The target is a bacterial response regulator, with this sequence: MTANPFVILYVEDNDMIRESFAELLATADRRIVGVADGAGARAALREQHVDLLMTDINLPDGSGLDVAREALQQDPTLPVIVCSGNDLKDVARSLGPTVHPLMKPFDLDELEALIARLAR

We start from this nanobody, numbered sequentially along its chain: EVQLLESGGGEVQPGGSLRLSCAASGFTLRRYDMSWYRQAPGKQREWVSEIALVGLLSYAESVKGRFTISRDNAKNTLYLQMSSLRAEDTAVYYCAKIKSSGNEREPSHWGQGTLVTVKP

Predicted complex (target, then binder):
């Protein structure tokens, strides 16, 4: 029995989307911490351990890329998924080797497959 | 293997009601956007209704107020409640699993369909 779940910090400003994906992604071995903006994401990163950061690029209070960059300064090995309506391969590469783009729209299978590849 | 099996079609008088069912297997219906389409004889298949995985409902203008889409996650089944049926609703009705990838959303899997006939 494992007591230490894999923690995903999920940054999504739409309440319905955030709550639905947090519910659908959670498993016995995985916990989803949903926050609405960059300020919430930064607070969560200070207050608890995070195994994977997933963020939209456009947040109500700024850029998800800035949140990702700050998180990677503290932990350069942190897996990060950045979500956008545009191709972000070059931007993800510039942030580091653990940063992976996910183009919108995507379905849950696409997201689950990416998470599985990034989980250790 | 993904399978979608429609049922509940039949003959009905104008103004009548029918409830269509779509039993899904090989995947968890709750995790996908799901749609109903219909195809009248000699016409192209047209979109009727959708339930997004996040719960948002949408309808073609021609059926608004008369049709209600729903799902039962425990039974892995999609429904279309049809009321105030008209002759122009006569068609083969199909349920569809929707794939989203990049900028594209389109059906990836279809059922075999169920015939609805509204007698003049």
């Amino acid at each position: 029995m494992t007591a230490n779940p894999f923690v995903i910090l999920y940054v999504e400003d739409n309440d319905m989307i955030r709550e639905s994906f947090a519910e659908l992604l959670a498993t016995a071995d995985r916990r989803i911490v949903g926050v609405a903006d960059g300020a919430g994401a930064r607070a969560a990163l200070r207050e608890q351990h995070v195994d994977l950061l997933m963020t939209d690029i456009n947040l109500p209070d700024g850029s998800g890329l800035d949140v990702a960059r700050e998180a990677l300064q503290q932990d350069p090995t942190l897996p990060v998924i950045v979500c956008s309506g545009n191709d972000l391969k070059d931007v993800a590469r510039s942030l580091g080797p653990t940063v992976h783009p996910l183009m919108k729209p995507f379905d849950l299978d696409e997201l689950e497959a990416l998470i599985a590849r990034l989980a250790r | 293997e993904v399978q979608l099996l429609e049922s509940g079609g039949g003959e009905v008088q104008p103004g009548g009601s029918l409830r269509l069912s779509c039993a899904a297997s090989g995947f968890t219906l709750r995790r996908y956007d799901m749609s109903w389409y219909r195809q009248a004889p000699g016409k192209q298949r047209e979109w009727v209704s959708e339930i997004a995985l996040v719960g948002l409902l949408s309808y073609a203008e021609s059926v608004k107020g008369r049709f209600t889409i729903s799902r039962d996650n425990a039974k892995n089944t999609l429904y279309l409640q049809m009321s105030s049926l008209r002759a122009e609703d006569t068609a083969v009705y199909y349920c569809a699993k929707i794939k989203s990838s990049g900028n594209e959303r389109e059906p990836s899997h279809w059922g075999q369909g169920t015939l609805v006939t509204v007698k003049p």

Every structure and every effect on binding here is a prediction model's guess, presumably a sensible one, and none has been measured.

Round 1 makes the change R30K in the nanobody's CDR1, and the variant is predicted to bind far worse. In the parent, meaning our best design so far, R30 forms a salt bridge with the target's E23 and rests against L24, both in a helix. With lysine, the model cannot place the nanobody with confidence. Since the positive charge is still there, we can infer that arginine's longer reach or its broad, flat tip matters.

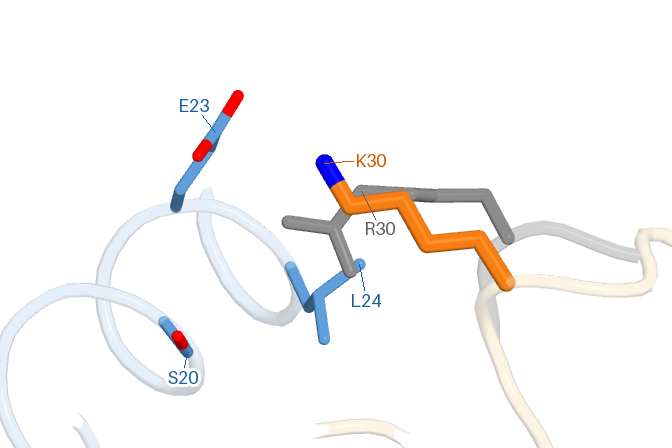
R30K beside the target's S20, E23 and L24, with the old side chain in gray, the new one in orange and target residues in blue. The close-ups each come from a single predicted structure, whose polar contacts are dashed; some don't hold up in repeat predictions, and the text doesn't count them.

In round 2 we move to CDR3 with S100Y, and predicted binding is reduced. The serine lies against the target's loop residues P105 and F106, and its backbone hydrogen bonds to the backbone of D107. The tyrosine variant has no reliable docked position. Two backbones this close may simply leave too little space for a large ring.

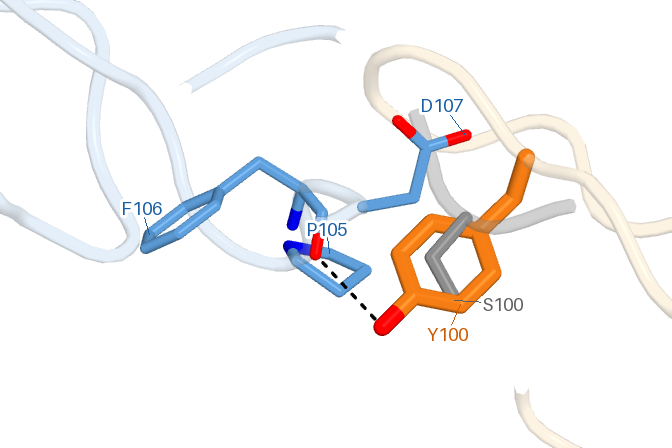
S100Y with the target's P105, F106 and D107.

Round 3 is Y32F, in CDR1, which is predicted to impair binding severely. Y32 leans on the target's D109 and hydrogen bonds to it, whereas phenylalanine gives no convincing complex. All we have removed is a hydroxyl group, so that hydrogen bond looks like an important part of the interface.

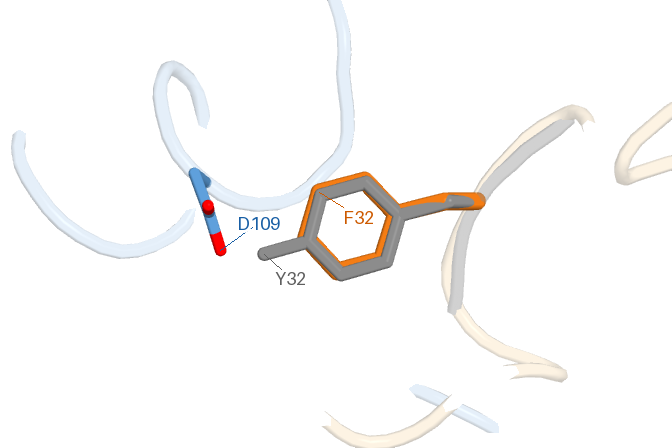
Y32F, laid onto the parent's pose, next to the target's D109.

Round 4 brings G102F in CDR3, and predicted binding is essentially unchanged. The glycine makes a backbone-to-backbone hydrogen bond with the target's P105, while the phenylalanine instead settles against the target's M103. A polar contact is traded for a hydrophobic one, apparently at about equal value, and the parent keeps its glycine.

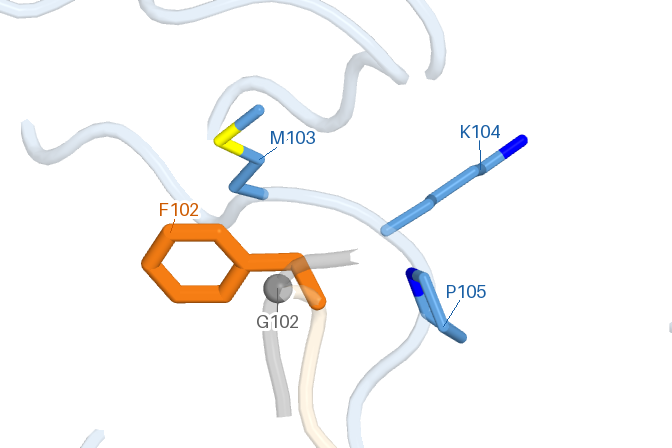
G102F near the target's M103, K104 and P105.

With Y32I in round 5, the modelled interface deteriorates sharply. We go from a tyrosine bonded to the target's D109 to a nanobody whose placement is uncertain. Isoleucine is shorter, branched and entirely nonpolar. Like phenylalanine, it has no side-chain hydrogen bond to offer a carboxylate, which may be why the two fare alike.

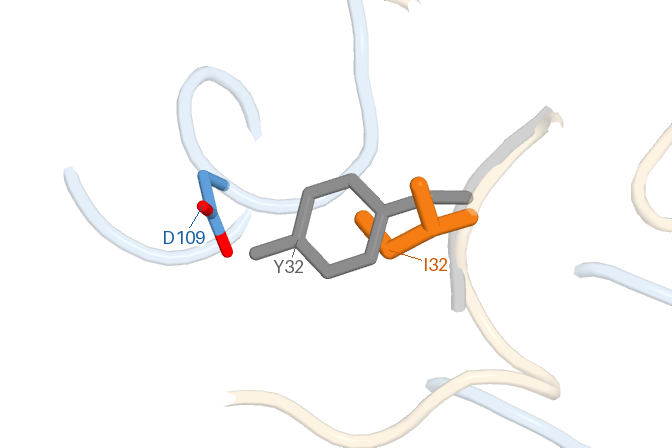
Y32I, superimposed on the parent's pose, with the target's D109.

Round 6 tries E104I in CDR3, and the variant is predicted to bind about as well as the parent. Neither the glutamate nor the isoleucine keeps up any contact with the target. That probably explains why so drastic a switch, from charged to greasy, makes so little difference. The change is not kept.

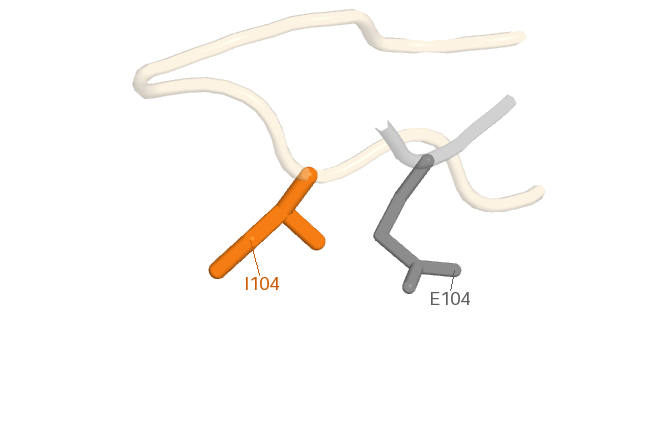
E104I, with no target residue near enough to be drawn.

Round 7 takes the next residue along, with R105K, and predicted binding is improved. The nanobody's arginine only grazes the target's P105, but the lysine packs against it. A plausible reading is that lysine's slim, flexible hydrocarbon chain fits the proline ring more easily than a side chain ending in a wide guanidinium group. We carry R105K forward in the new parent.

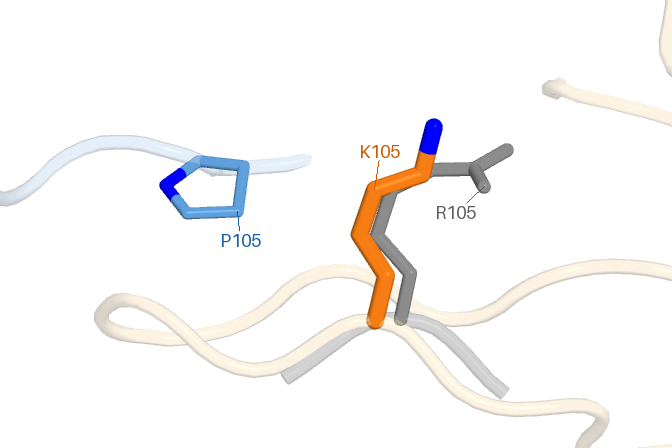
The nanobody's R105K beside the target's P105.

In round 8, V54A in CDR2 is predicted to destabilize the complex greatly. The parent's valine nestles among the target's helical residues M16, I17, S20 and F21, and also makes a backbone hydrogen bond to S20. With alanine, no dependable binding arrangement emerges. Valine's two extra carbons presumably fill this largely hydrophobic patch in a way that a lone methyl group cannot.

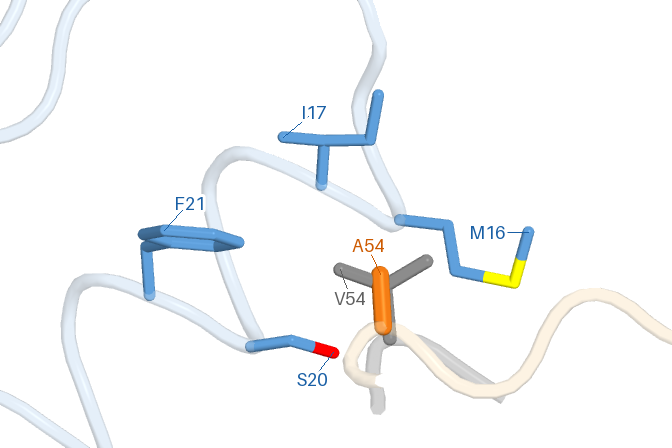
V54A among the target's M16, I17, S20 and F21.

Round 9 returns to CDR1 with R30Q, and predicted binding falls steeply. Where arginine pairs with the target's E23 and covers L24, glutamine leaves the model unsure how the proteins meet. Glutamine can hydrogen bond, but it is shorter and neutral. Taken with the lysine result, this suggests that the site needs arginine's charge and shape together.

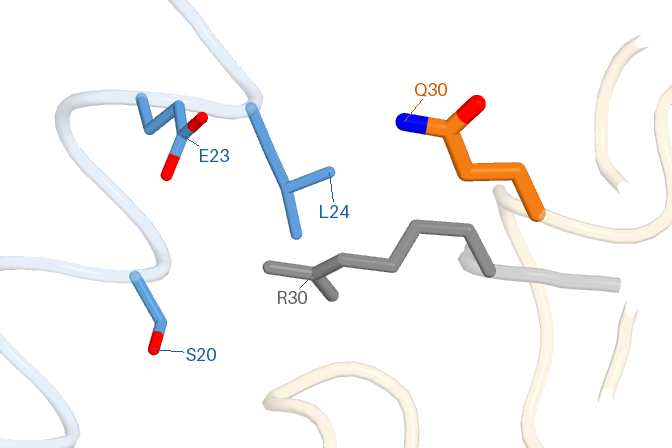
R30Q with the target's S20, E23 and L24.

Round 10, L53G in CDR2, gives a variant that is predicted to bind much worse. L53 sits against the target's F21, a ring that the nanobody's V54 also touches, and the glycine variant cannot be docked with any certainty. Glycine takes away the whole hydrophobic side chain and makes the loop more flexible, and either effect could contribute.

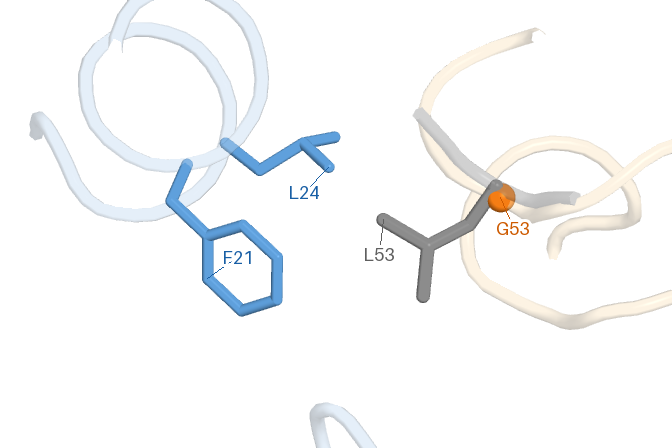
L53G, laid onto the parent's pose, with the target's F21 and L24.

For round 11 we have E104D, which leaves predicted binding about where it was. The nanobody's glutamate just brushes the target's P105 in this parent, and the shorter aspartate has no lasting contact. As with isoleucine, the side chain here seems to matter little, and E104 stays.

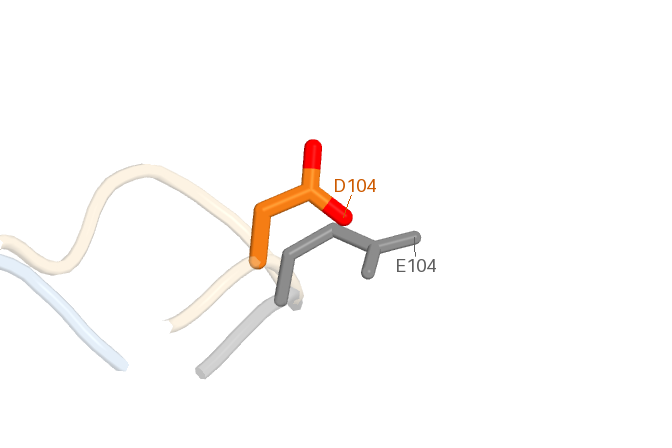
E104D, with no target residue within drawing range.

Round 12 puts S101W into CDR3, and the modelled interface deteriorates badly. The serine makes only glancing contact with the target's P105 and E110, yet with tryptophan the model finds no trustworthy fit. So light contact need not mean spare room. The large indole may crowd the target or distort the loop beside the nanobody's S100.

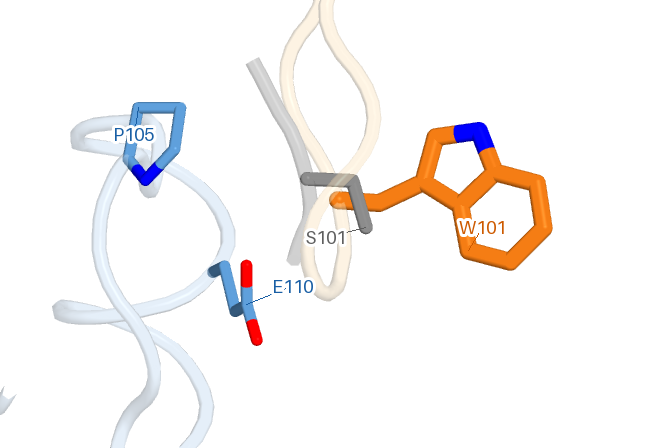
S101W with the target's P105 and E110.

Round 13 stays in CDR3 with N103G, which is predicted to improve binding greatly. The asparagine merely skims the target's M103, K104 and P105, whereas the glycine forms a backbone-to-backbone hydrogen bond with P105. Its neighbours gain too: the nanobody's S100 now presses against the target's D107, and the backbone of its G102 bonds to the target's E110. Glycine can adopt backbone angles that other residues find costly, and it probably lets the loop lie closer to the target. N103G joins R105K in the parent.

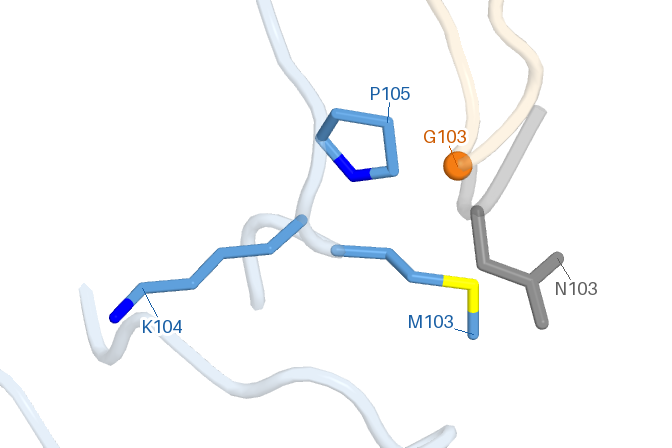
The nanobody's N103G alongside the target's M103, K104 and P105.

In round 14 the change is S101H, and predicted binding is strongly reduced. The parent's serine still only brushes the target's P105 and E110, and the histidine variant has no well-defined position on the target. Histidine is a good deal smaller than tryptophan, so even a modest ring may be more than this spot can hold.

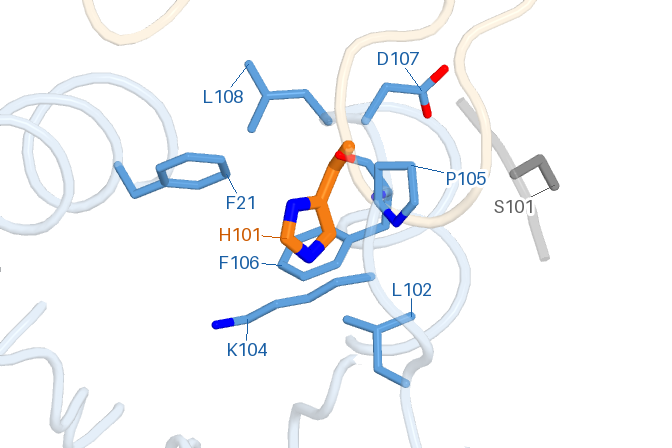
S101H, overlaid on the parent's pose, with target residues including F21, P105, F106 and D107.

Round 15 tests Y32R, and this is predicted to destabilize the complex substantially. In place of tyrosine's hydrogen bond and packing with the target's D109, arginine makes salt bridges to both D107 and D109. That sounds attractive, but look at the rest of the interface. Although the nanobody's V54 gains a backbone hydrogen bond to the target's S20, it loses its packing against M16, and the nanobody's S100 no longer packs against D107. Perhaps accommodating the arginine shifts the whole binder. Across the three replacements, it seems to be tyrosine's ring and hydroxyl together that suit this site.

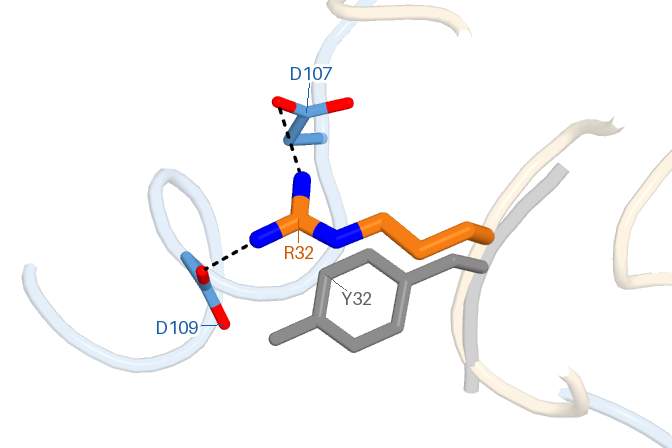
Y32R with the target's D107 and D109.

Round 16 repeats R30Q, now on the parent carrying N103G, and again the variant is predicted to bind far worse. This time we can see what the glutamine does: the salt bridge to the target's E23 is gone, and only a faint touch on L24 remains. The added CDR3 contacts apparently cannot make up for that loss.

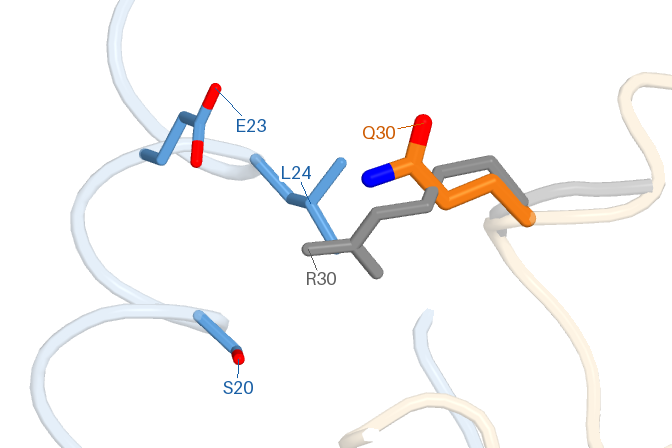
R30Q in this parent, near the target's S20, E23 and L24.

Round 17 introduces G55D in CDR2, a change predicted to impair binding. Glycine and aspartate each make only marginal contact with the target's M16. The difference shows up next door, where the nanobody's V54 stops packing against that methionine. A charge may be unwelcome beside the hydrophobic patch, or the loop may need glycine's flexibility to position the valine.

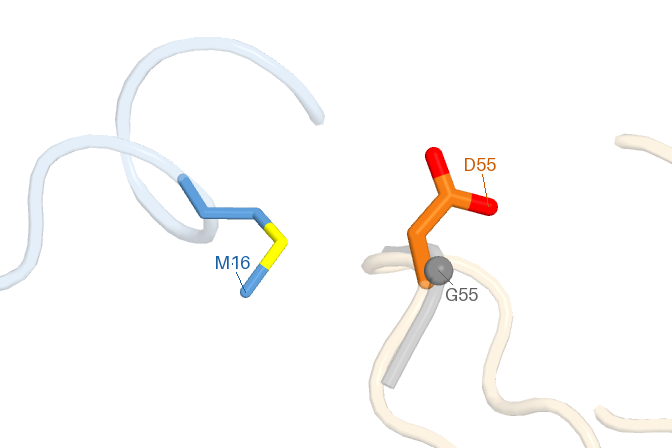
G55D next to the target's M16.

In round 18, with S101F, the modelled interface deteriorates markedly. Serine's light contacts with the target's P105 and E110 give way to a complex that the model cannot resolve with confidence. Tryptophan, histidine and phenylalanine differ in polarity but all carry rings, so bulk is the likeliest shared problem.

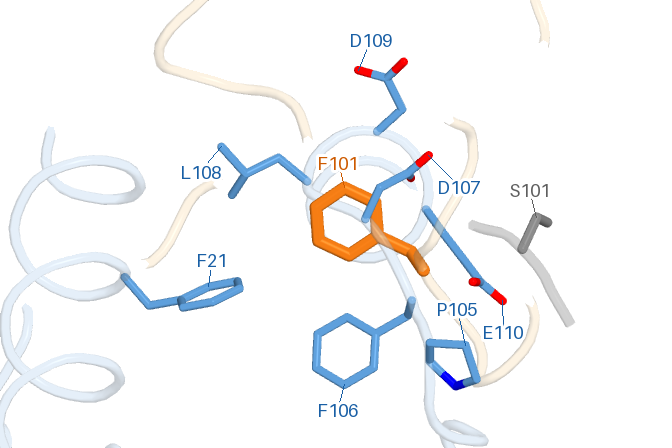
S101F, laid onto the parent's pose, with target residues including F21, P105, F106 and E110.

The best design overall therefore carries N103G/R105K. It is predicted to bind far better than the starting nanobody, although confidence in its modelled interface is only moderate.

Here is its sequence: EVQLLESGGGEVQPGGSLRLSCAASGFTLRRYDMSWYRQAPGKQREWVSEIALVGLLSYAESVKGRFTISRDNAKNTLYLQMSSLRAEDTAVYYCAKIKSSGGEKEPSHWGQGTLVTVKP

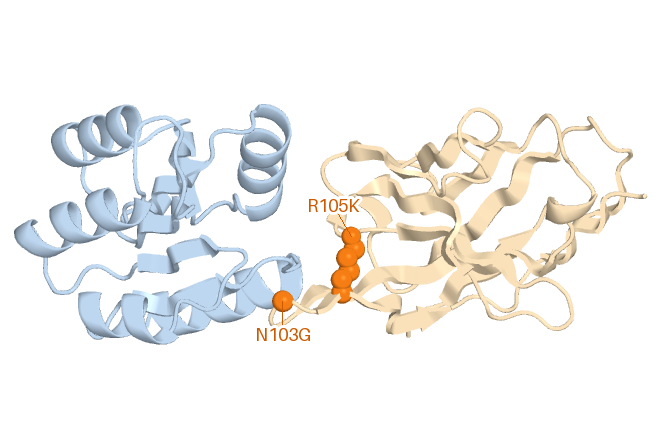
The whole final complex, with the target in pale blue, the nanobody in pale orange and the N103G/R105K positions as orange spheres.

So what does this target want from a binder? In CDR1, the predictions favor specific partners for its acidic residues: arginine at 30 for the target's E23, and tyrosine at 32 for its D109. The nanobody's R31, which is never varied, adds a salt bridge to the target's E112 and packing against L108. In CDR2, they favor hydrophobic side chains, with L53 against the target's F21 and V54 among M16, I17, S20 and F21. The nanobody's L56, also untested, contacts M16 as well.

In CDR3, the predictions favor small residues that let the backbone do the bonding: serine at 100 against the target's D107, and glycine at 103 against its P105. Lysine is preferred to arginine at the nanobody's position 105, where it packs against that proline. Its position 104 tolerates both replacements tried, and 102 accepts phenylalanine, at least in the starting design.

What the predictions disfavor in the binder is a ring at 100 or 101, trimming 53 or 54, aspartate at 55, and every replacement tried at 30 and 32, even those that keep the charge, keep the ring or add salt bridges.